The target was the FAD:protein FMN transferase from Acidimicrobiales.

Target sequence: MASAVVVQTHDAPPDAGRVAQHRLVELEALWSRFAEGSDLDRLNRAGGEPVTVSRATITLLRTMAEGAEVSEHRYDPTILPALLDAGYRASVDDPERVTELPPGHHRSGVGLADMEVDNEHRTATLPAGVAIDPGGIGKGLAADLVAELLVSKGAAGALVSIGGDVAMAGEAPRPAGWVIEVEDPHEPSRAVARMAVRAGGVATSSTLSRRWQGRSGSTHHVIDPTTGAPSTTDLATVTVVASRAWLAEVHATGALLGGSGDVSAYADRHRLNLLAIDHAGRRVVTDGLMPTLLREELVQR

Starting minibinder sequence: LIPVDVNKFDVDVVRQLYDQIWELAQRNPDLIDYEKYAKVMRAATILVTKYNFSDDDEDEEELQKELLELFREFVELIEELLS

All structures and binding outcomes described here were predicted by computer, and none was measured.

## Round 1: positions 18 and 24

The binder swaps Tyr18→Gln/Leu24→Ile left predicted affinity essentially unchanged, so the starting design remained the incumbent. In helix 1, Tyr18 had only grazed target Met168 and Ser243, whereas glutamine lay against target Arg244 and hydrogen-bonded to it. Neither side chain at position 24 held a steady target contact. Binder Ala38 lost its packing against target Glu171, which may have offset the new bond.

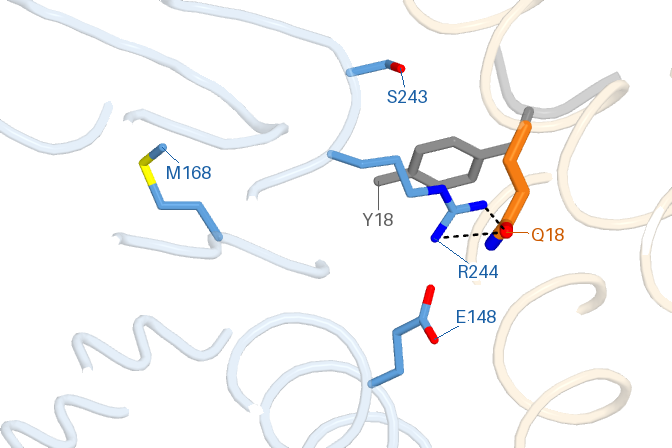
Tyr18→Gln, with the old side chain in gray, the new one in orange, and target Glu148, Met168, Ser243 and Arg244 in blue. Dashes in these pictures mark polar contacts in a single prediction; some don't hold up in repeat predictions, and the text doesn't count them.

## Round 2: positions 22 and 53

Predicted affinity fell with Trp22→Val/Phe53→Ser. In the incumbent, Trp22 of helix 1 hydrogen-bonded to the backbone of target Ala199 and covered target Val241, Ala242 and Ser243, while the loop residue Phe53 rested on target Arg23 and Leu149. The variant could not be placed reliably on the target. Removing two large aromatic side chains probably cost buried surface, although their effects could not be separated.

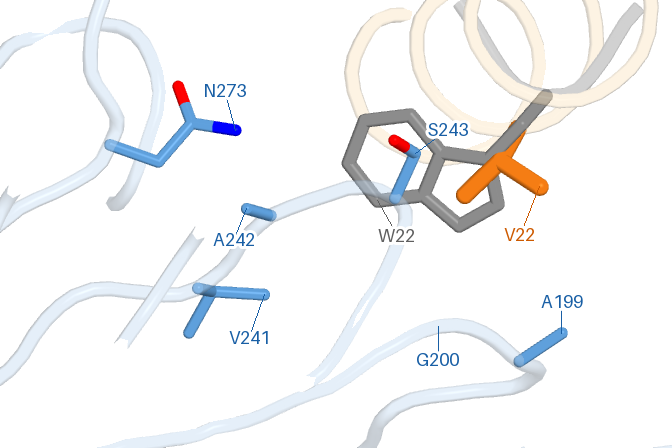
Trp22→Val, shown with target Ala199, Val241, Ala242 and Ser243.

## Round 3: positions 15 and 19

Arg15→Asp/Asp19→Trp was inferior to the incumbent by the score. Aspartate at position 15 turned a like-charge approach to target Arg244 into a salt bridge. One helical turn away, however, binder Asp19 gave up its own bridge to that arginine and a hydrogen bond to target Ser243, which tryptophan merely brushed. Those losses may have outweighed both the new bridge and added packing by binder Tyr18.

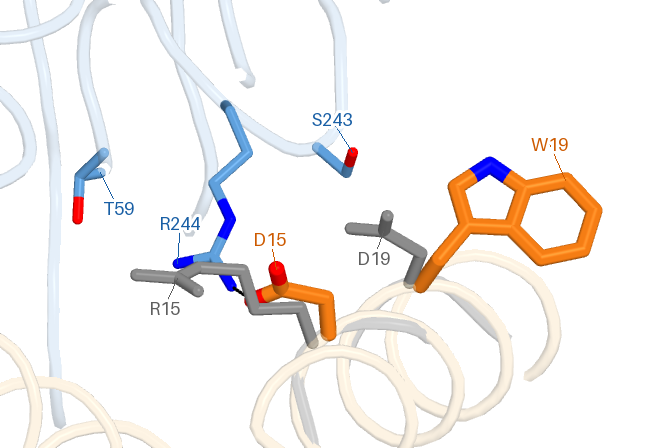
Arg15→Asp/Asp19→Trp near target Thr59, Ser243 and Arg244.

## Round 4: position 45

With Thr45→Ala, predicted affinity rose sharply, and the variant became the incumbent. Both residues at this helix 2 position sat against target Glu148 and Val151. Alanine is smaller and favors helices more than threonine does, so it plausibly let the binder settle more snugly. Elsewhere, binder Arg15, Tyr18 and Trp22 gained contacts with target Thr63, Arg244 and Ala199, respectively, while binder Phe53 left target Leu149.

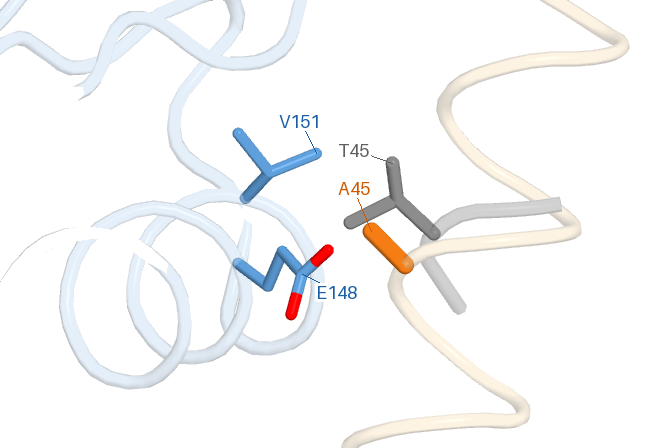
Thr45→Ala beside target Glu148 and Val151.

## Round 5: positions 22 and 51

The pair Trp22→Met/Tyr51→Thr lowered predicted affinity and was dropped. Methionine still touched target Ala199 and Ser243, but it covered less of that patch and could not donate the indole's hydrogen bond. In helix 2, Tyr51 had leaned on target Arg55 and hydrogen-bonded to target Asn119, whereas the shorter threonine scarcely reached the arginine. Either loss could have accounted for the decline, which came despite new contacts elsewhere.

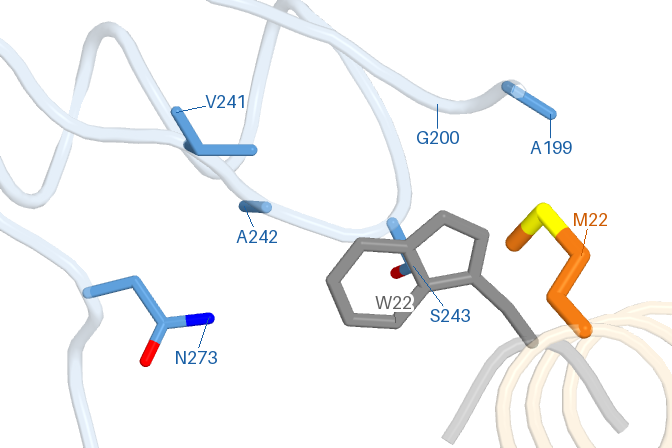
Trp22→Met, shown with target Ala199, Gly200, Ala242 and Ser243.

## Round 6: position 45

Ala45→Met caused a steep fall in predicted affinity, and alanine was retained. Methionine kept the contacts with target Glu148 and Val151 and extended to target Ala169. However, packing was lost between binder Trp22 and target Ala199, and between binder Val48 and target Glu148. The long side chain probably acted as a wedge at a site with little spare room.

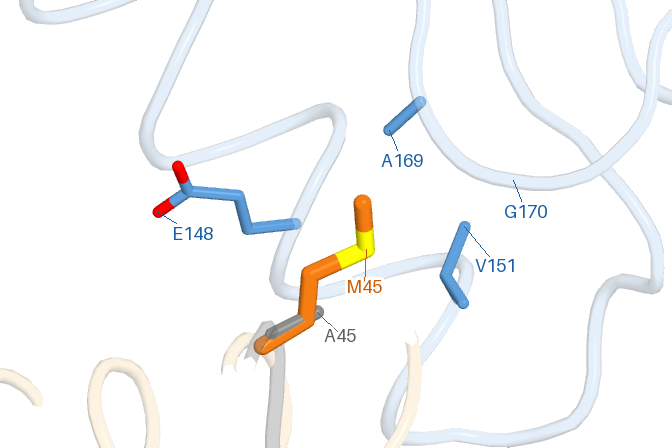
Ala45→Met among target Glu148, Val151, Ala169 and Gly170.

## Round 7: positions 48 and 55

Val48→His/Asp55→Gly proved superior by the score, and both swaps were carried forward. In helix 2, histidine preserved valine's packing against target Glu148 and added a hydrogen bond, a sensible match for a carboxylate. Binder loop position 55 had no lasting target contact before or after. Among several gains and losses elsewhere, binder Tyr18 acquired a hydrogen bond to the backbone of target Ser243. Histidine offered the more direct explanation, but an effect of glycine on the loop could not be excluded.

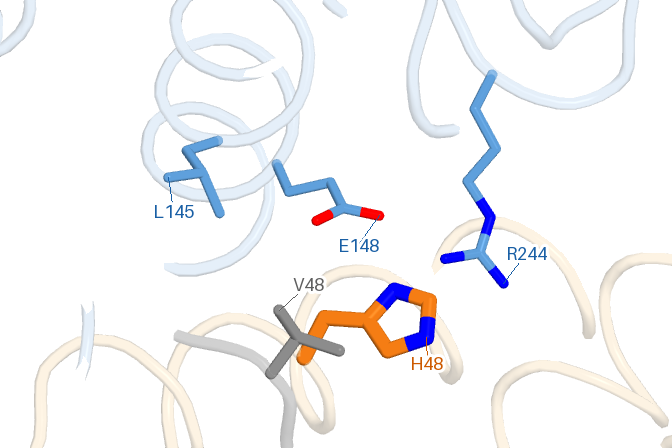
Val48→His near target Leu145, Glu148 and Arg244.

## Round 8: positions 29 and 46

By the score, Pro29→Ile/Ile46→Leu was about level with the incumbent, which stayed in place. Binder loop position 29 hydrogen-bonded to target Arg198 through its backbone with either residue, and isoleucine added packing against target Pro291. In helix 2, Leu46 touched target Val151 as well as the existing partner, Ser152. These extra nonpolar contacts brought no evident net benefit.

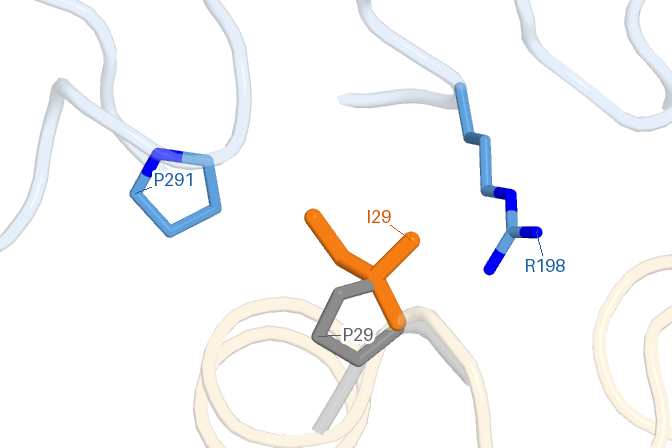
Pro29→Ile beside target Arg198 and Pro291.

## Round 9: positions 49 and 52

Predicted affinity fell markedly after Thr49→Ile/Asn52→Arg, both in helix 2. Thr49 had hydrogen-bonded to the backbone of target Glu148 and Leu149; isoleucine packed in the same place but lacked the hydroxyl. Binder Asn52 had made hydrogen bonds with target Ala56 and Thr59 and lain against target Leu145, whereas arginine only skimmed the surface. The salt bridge from binder Asp12 to target Arg62 also disappeared. This stretch appeared to suit short polar residues, though neither swap was tested alone.

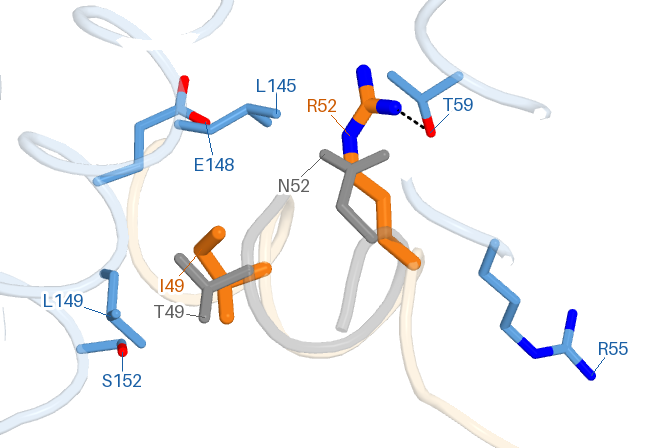
Thr49→Ile/Asn52→Arg with target Arg55, Thr59, Leu145, Glu148, Leu149 and Ser152.

## Round 10: positions 12 and 37

Asp12→Glu/Tyr37→Phe made no appreciable difference to predicted affinity and was not adopted. Despite its identical charge, glutamate in helix 1 did not maintain the aspartate's salt bridge to target Arg62. In helix 2, phenylalanine settled against target Ala199, which tyrosine had hardly reached. The two effects may have cancelled, or both may have been minor.

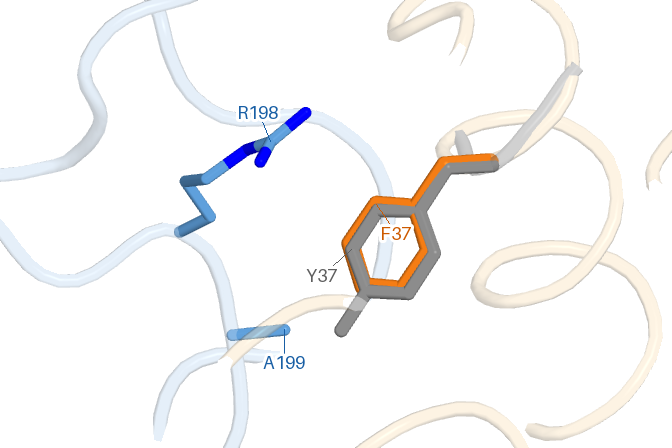
Tyr37→Phe next to target Arg198 and Ala199.

## Round 11: positions 26 and 36

The variant carrying Gln26→Asn/Lys36→Arg was far inferior by the score. Gln26 in helix 1 had hydrogen-bonded to target Thr292, and asparagine, one methylene shorter, made only a glancing contact with target Asn273. Neither residue at binder position 36 engaged the target steadily. Binder Tyr18, Met41 and Arg42 also lost contacts. Reduced reach at position 26 was a plausible cause, but it was not isolated from the second swap.

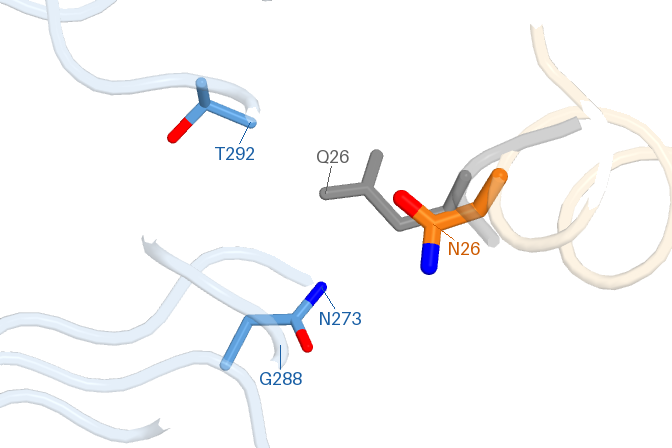
Gln26→Asn near target Asn273, Gly288 and Thr292.

## Round 12: positions 22 and 38

A large fall in predicted affinity followed Trp22→Asn/Ala38→Tyr. Asparagine hydrogen-bonded to the backbone of target Ser243 but surrendered tryptophan's contacts with target Ala199, Val241 and Ala242. In helix 2, Tyr38 spread over target Gly170 and Glu171, while binder Tyr34 lost its hold on that glutamate and binder Tyr18 parted from target Ser243. Loss of the indole, crowding by the new tyrosine, or both may have been responsible.

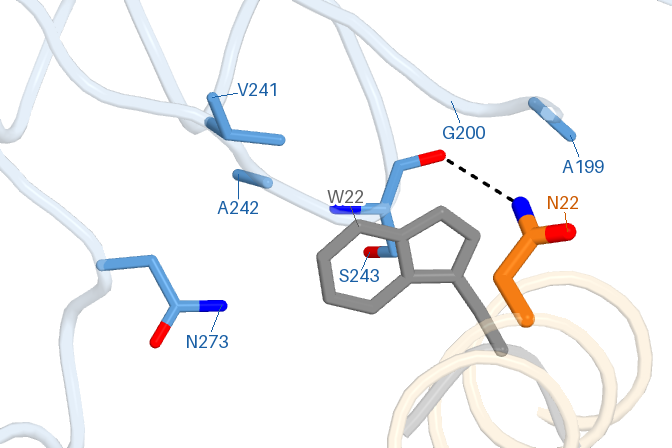
Trp22→Asn, shown with target Ala199, Val241, Ala242 and Ser243.

## Round 13: positions 34 and 51

Tyr34→Gly/Tyr51→Ser scored below the incumbent. Binder Tyr34 had packed against target Glu171, Pro175 and Arg198 and hydrogen-bonded to the backbone of target Ala172, and glycine retained almost none of this. Serine at position 51 lost the hydrogen bond to target Asn119. Both swaps thus stripped contacts from helix 2, and the flexible glycine may also have destabilized it.

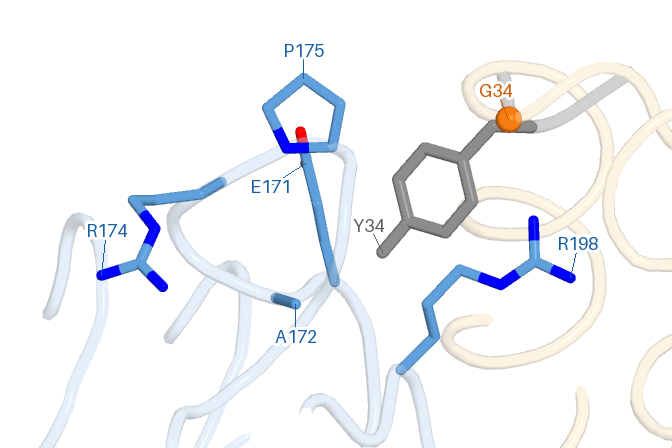
Tyr34→Gly beside target Glu171, Ala172, Pro175 and Arg198.

## Round 14: positions 15 and 54

Predicted affinity rose with Arg15→Tyr/Ser54→Pro, making this variant the incumbent. Binder Arg15 had formed a salt bridge with target Glu66 but also lay near the positive charges of target Arg62 and Arg244. Neutral tyrosine made only faint contact and may have relieved that repulsion. Proline, as marginal at the interface as the serine it replaced, may have stiffened the binder's loop. Binder Tyr51 gained a hydrogen bond to target Arg55, while binder Asp56 and Glu60 lost salt bridges, so the contacts alone did not clearly explain the rise.

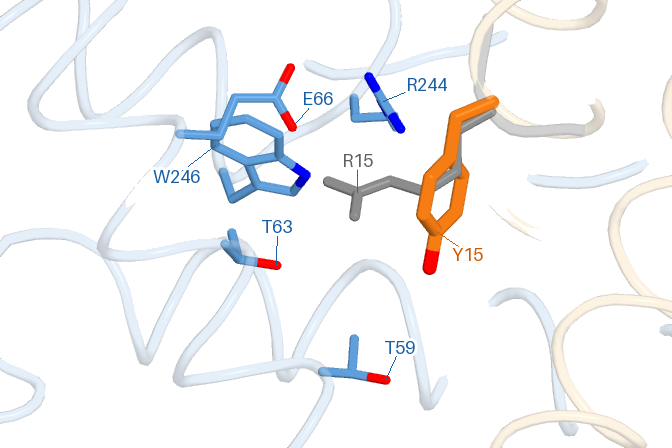
Arg15→Tyr among target Thr59, Thr63, Glu66, Arg244 and Trp246.

## Round 15: positions 18 and 45

With Tyr18→Glu/Ala45→Leu, predicted affinity fell a long way. Glutamate formed a salt bridge with target Arg244, but it approached the like-charged target Glu148 and forfeited tyrosine's packing and hydrogen bond at target Ser243. Leucine added a contact with target Ser152, while binder Trp22 lost packing against target Ala199 and Val241. The resemblance to round 6 suggested crowding at position 45, possibly compounded by charge repulsion.

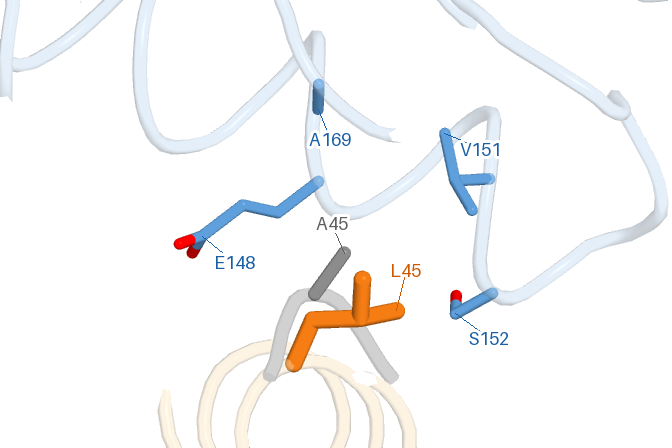
Ala45→Leu with target Glu148, Val151, Ser152 and Ala169.

## Round 16: positions 48 and 60

His48→Val/Glu60→Leu was inferior by the score and was set aside. Valine still lay against target Glu148 but could not hydrogen-bond to it, and binder Tyr18 lost its contacts with target Ser243. In helix 3, Glu60 had only grazed target Arg122, and leucine found no steady partner. Together with round 7, this pointed to a benefit from histidine, although each comparison included a second swap.

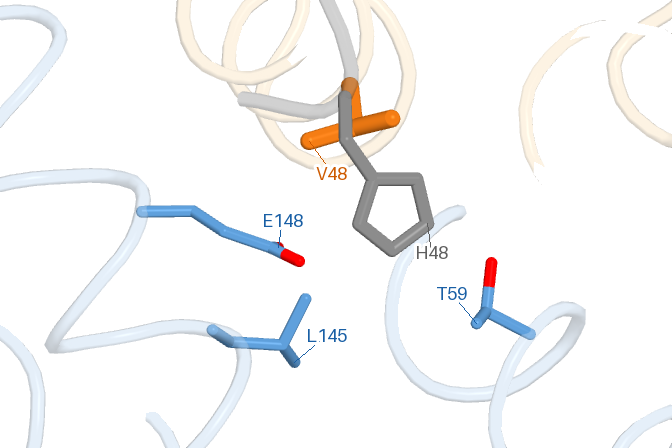
His48→Val near target Thr59, Leu145 and Glu148.

## Round 17: position 45

The swap Ala45→Thr lowered predicted affinity, leaving the incumbent unchanged. Threonine touched the same target residues, Glu148 and Val151, yet binder Trp22, Ala25 and Gln26 lost contacts with target Ala199, Arg198 and Thr292, respectively. As with methionine and leucine, extra bulk on helix 2 seemed to disturb the seating of helix 1.

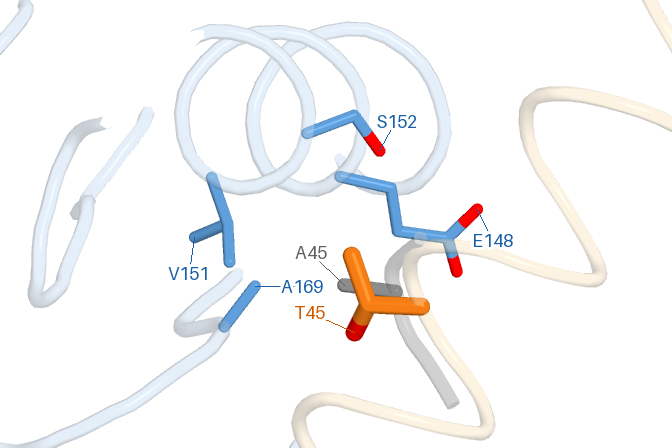
Ala45→Thr beside target Glu148, Val151, Ser152 and Ala169.

## The final design and the target's preferences

The round 14 variant was the best overall and was far superior to the start by the score. It carried Arg15→Tyr/Thr45→Ala/Val48→His/Ser54→Pro/Asp55→Gly, and its interface was predicted with confidence.

Final sequence: LIPVDVNKFDVDVVYQLYDQIWELAQRNPDLIDYEKYAKVMRAAAILHTKYNFPGDDEDEEELQKELLELFREFVELIEELLS

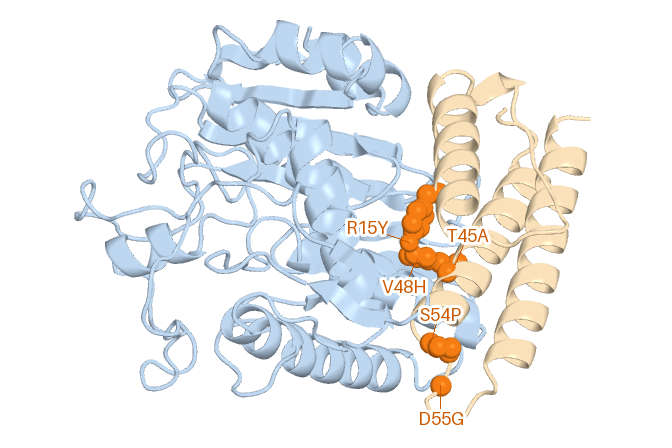
The final complex, with the target in pale blue, the binder in pale orange, and side chains that differ from the start as orange spheres.

The predictions favored an interface carried by binder helices 1 and 2. The firmest preference, supported by single swaps, was for a small alanine at position 45, facing target Glu148 and Val151. Evidence elsewhere came from paired swaps and was less certain. It favored large aromatics that also hydrogen-bond: binder Trp22 at target Ala199 and Val241 to Ser243, binder Tyr34 along the target loop around Glu171, and binder Tyr51 at target Arg55. Binder Phe53 supplied further aromatic packing, and position 18 accepted tyrosine or, in the starting background, glutamine.

The favored polar residues had the reach to meet specific partners: binder Asp19 with target Arg244, Gln26 with target Thr292, His48 with target Glu148, Thr49 with the adjacent target backbone, and Asn52 with target Thr59. A neutral residue appeared suitable at binder position 15, near the target's arginines. The predictions argued against enlarging position 45, shrinking the aromatic anchors, or changing the length or hydrogen-bonding ability of these polar residues, even in exchange for a new salt bridge or extra packing.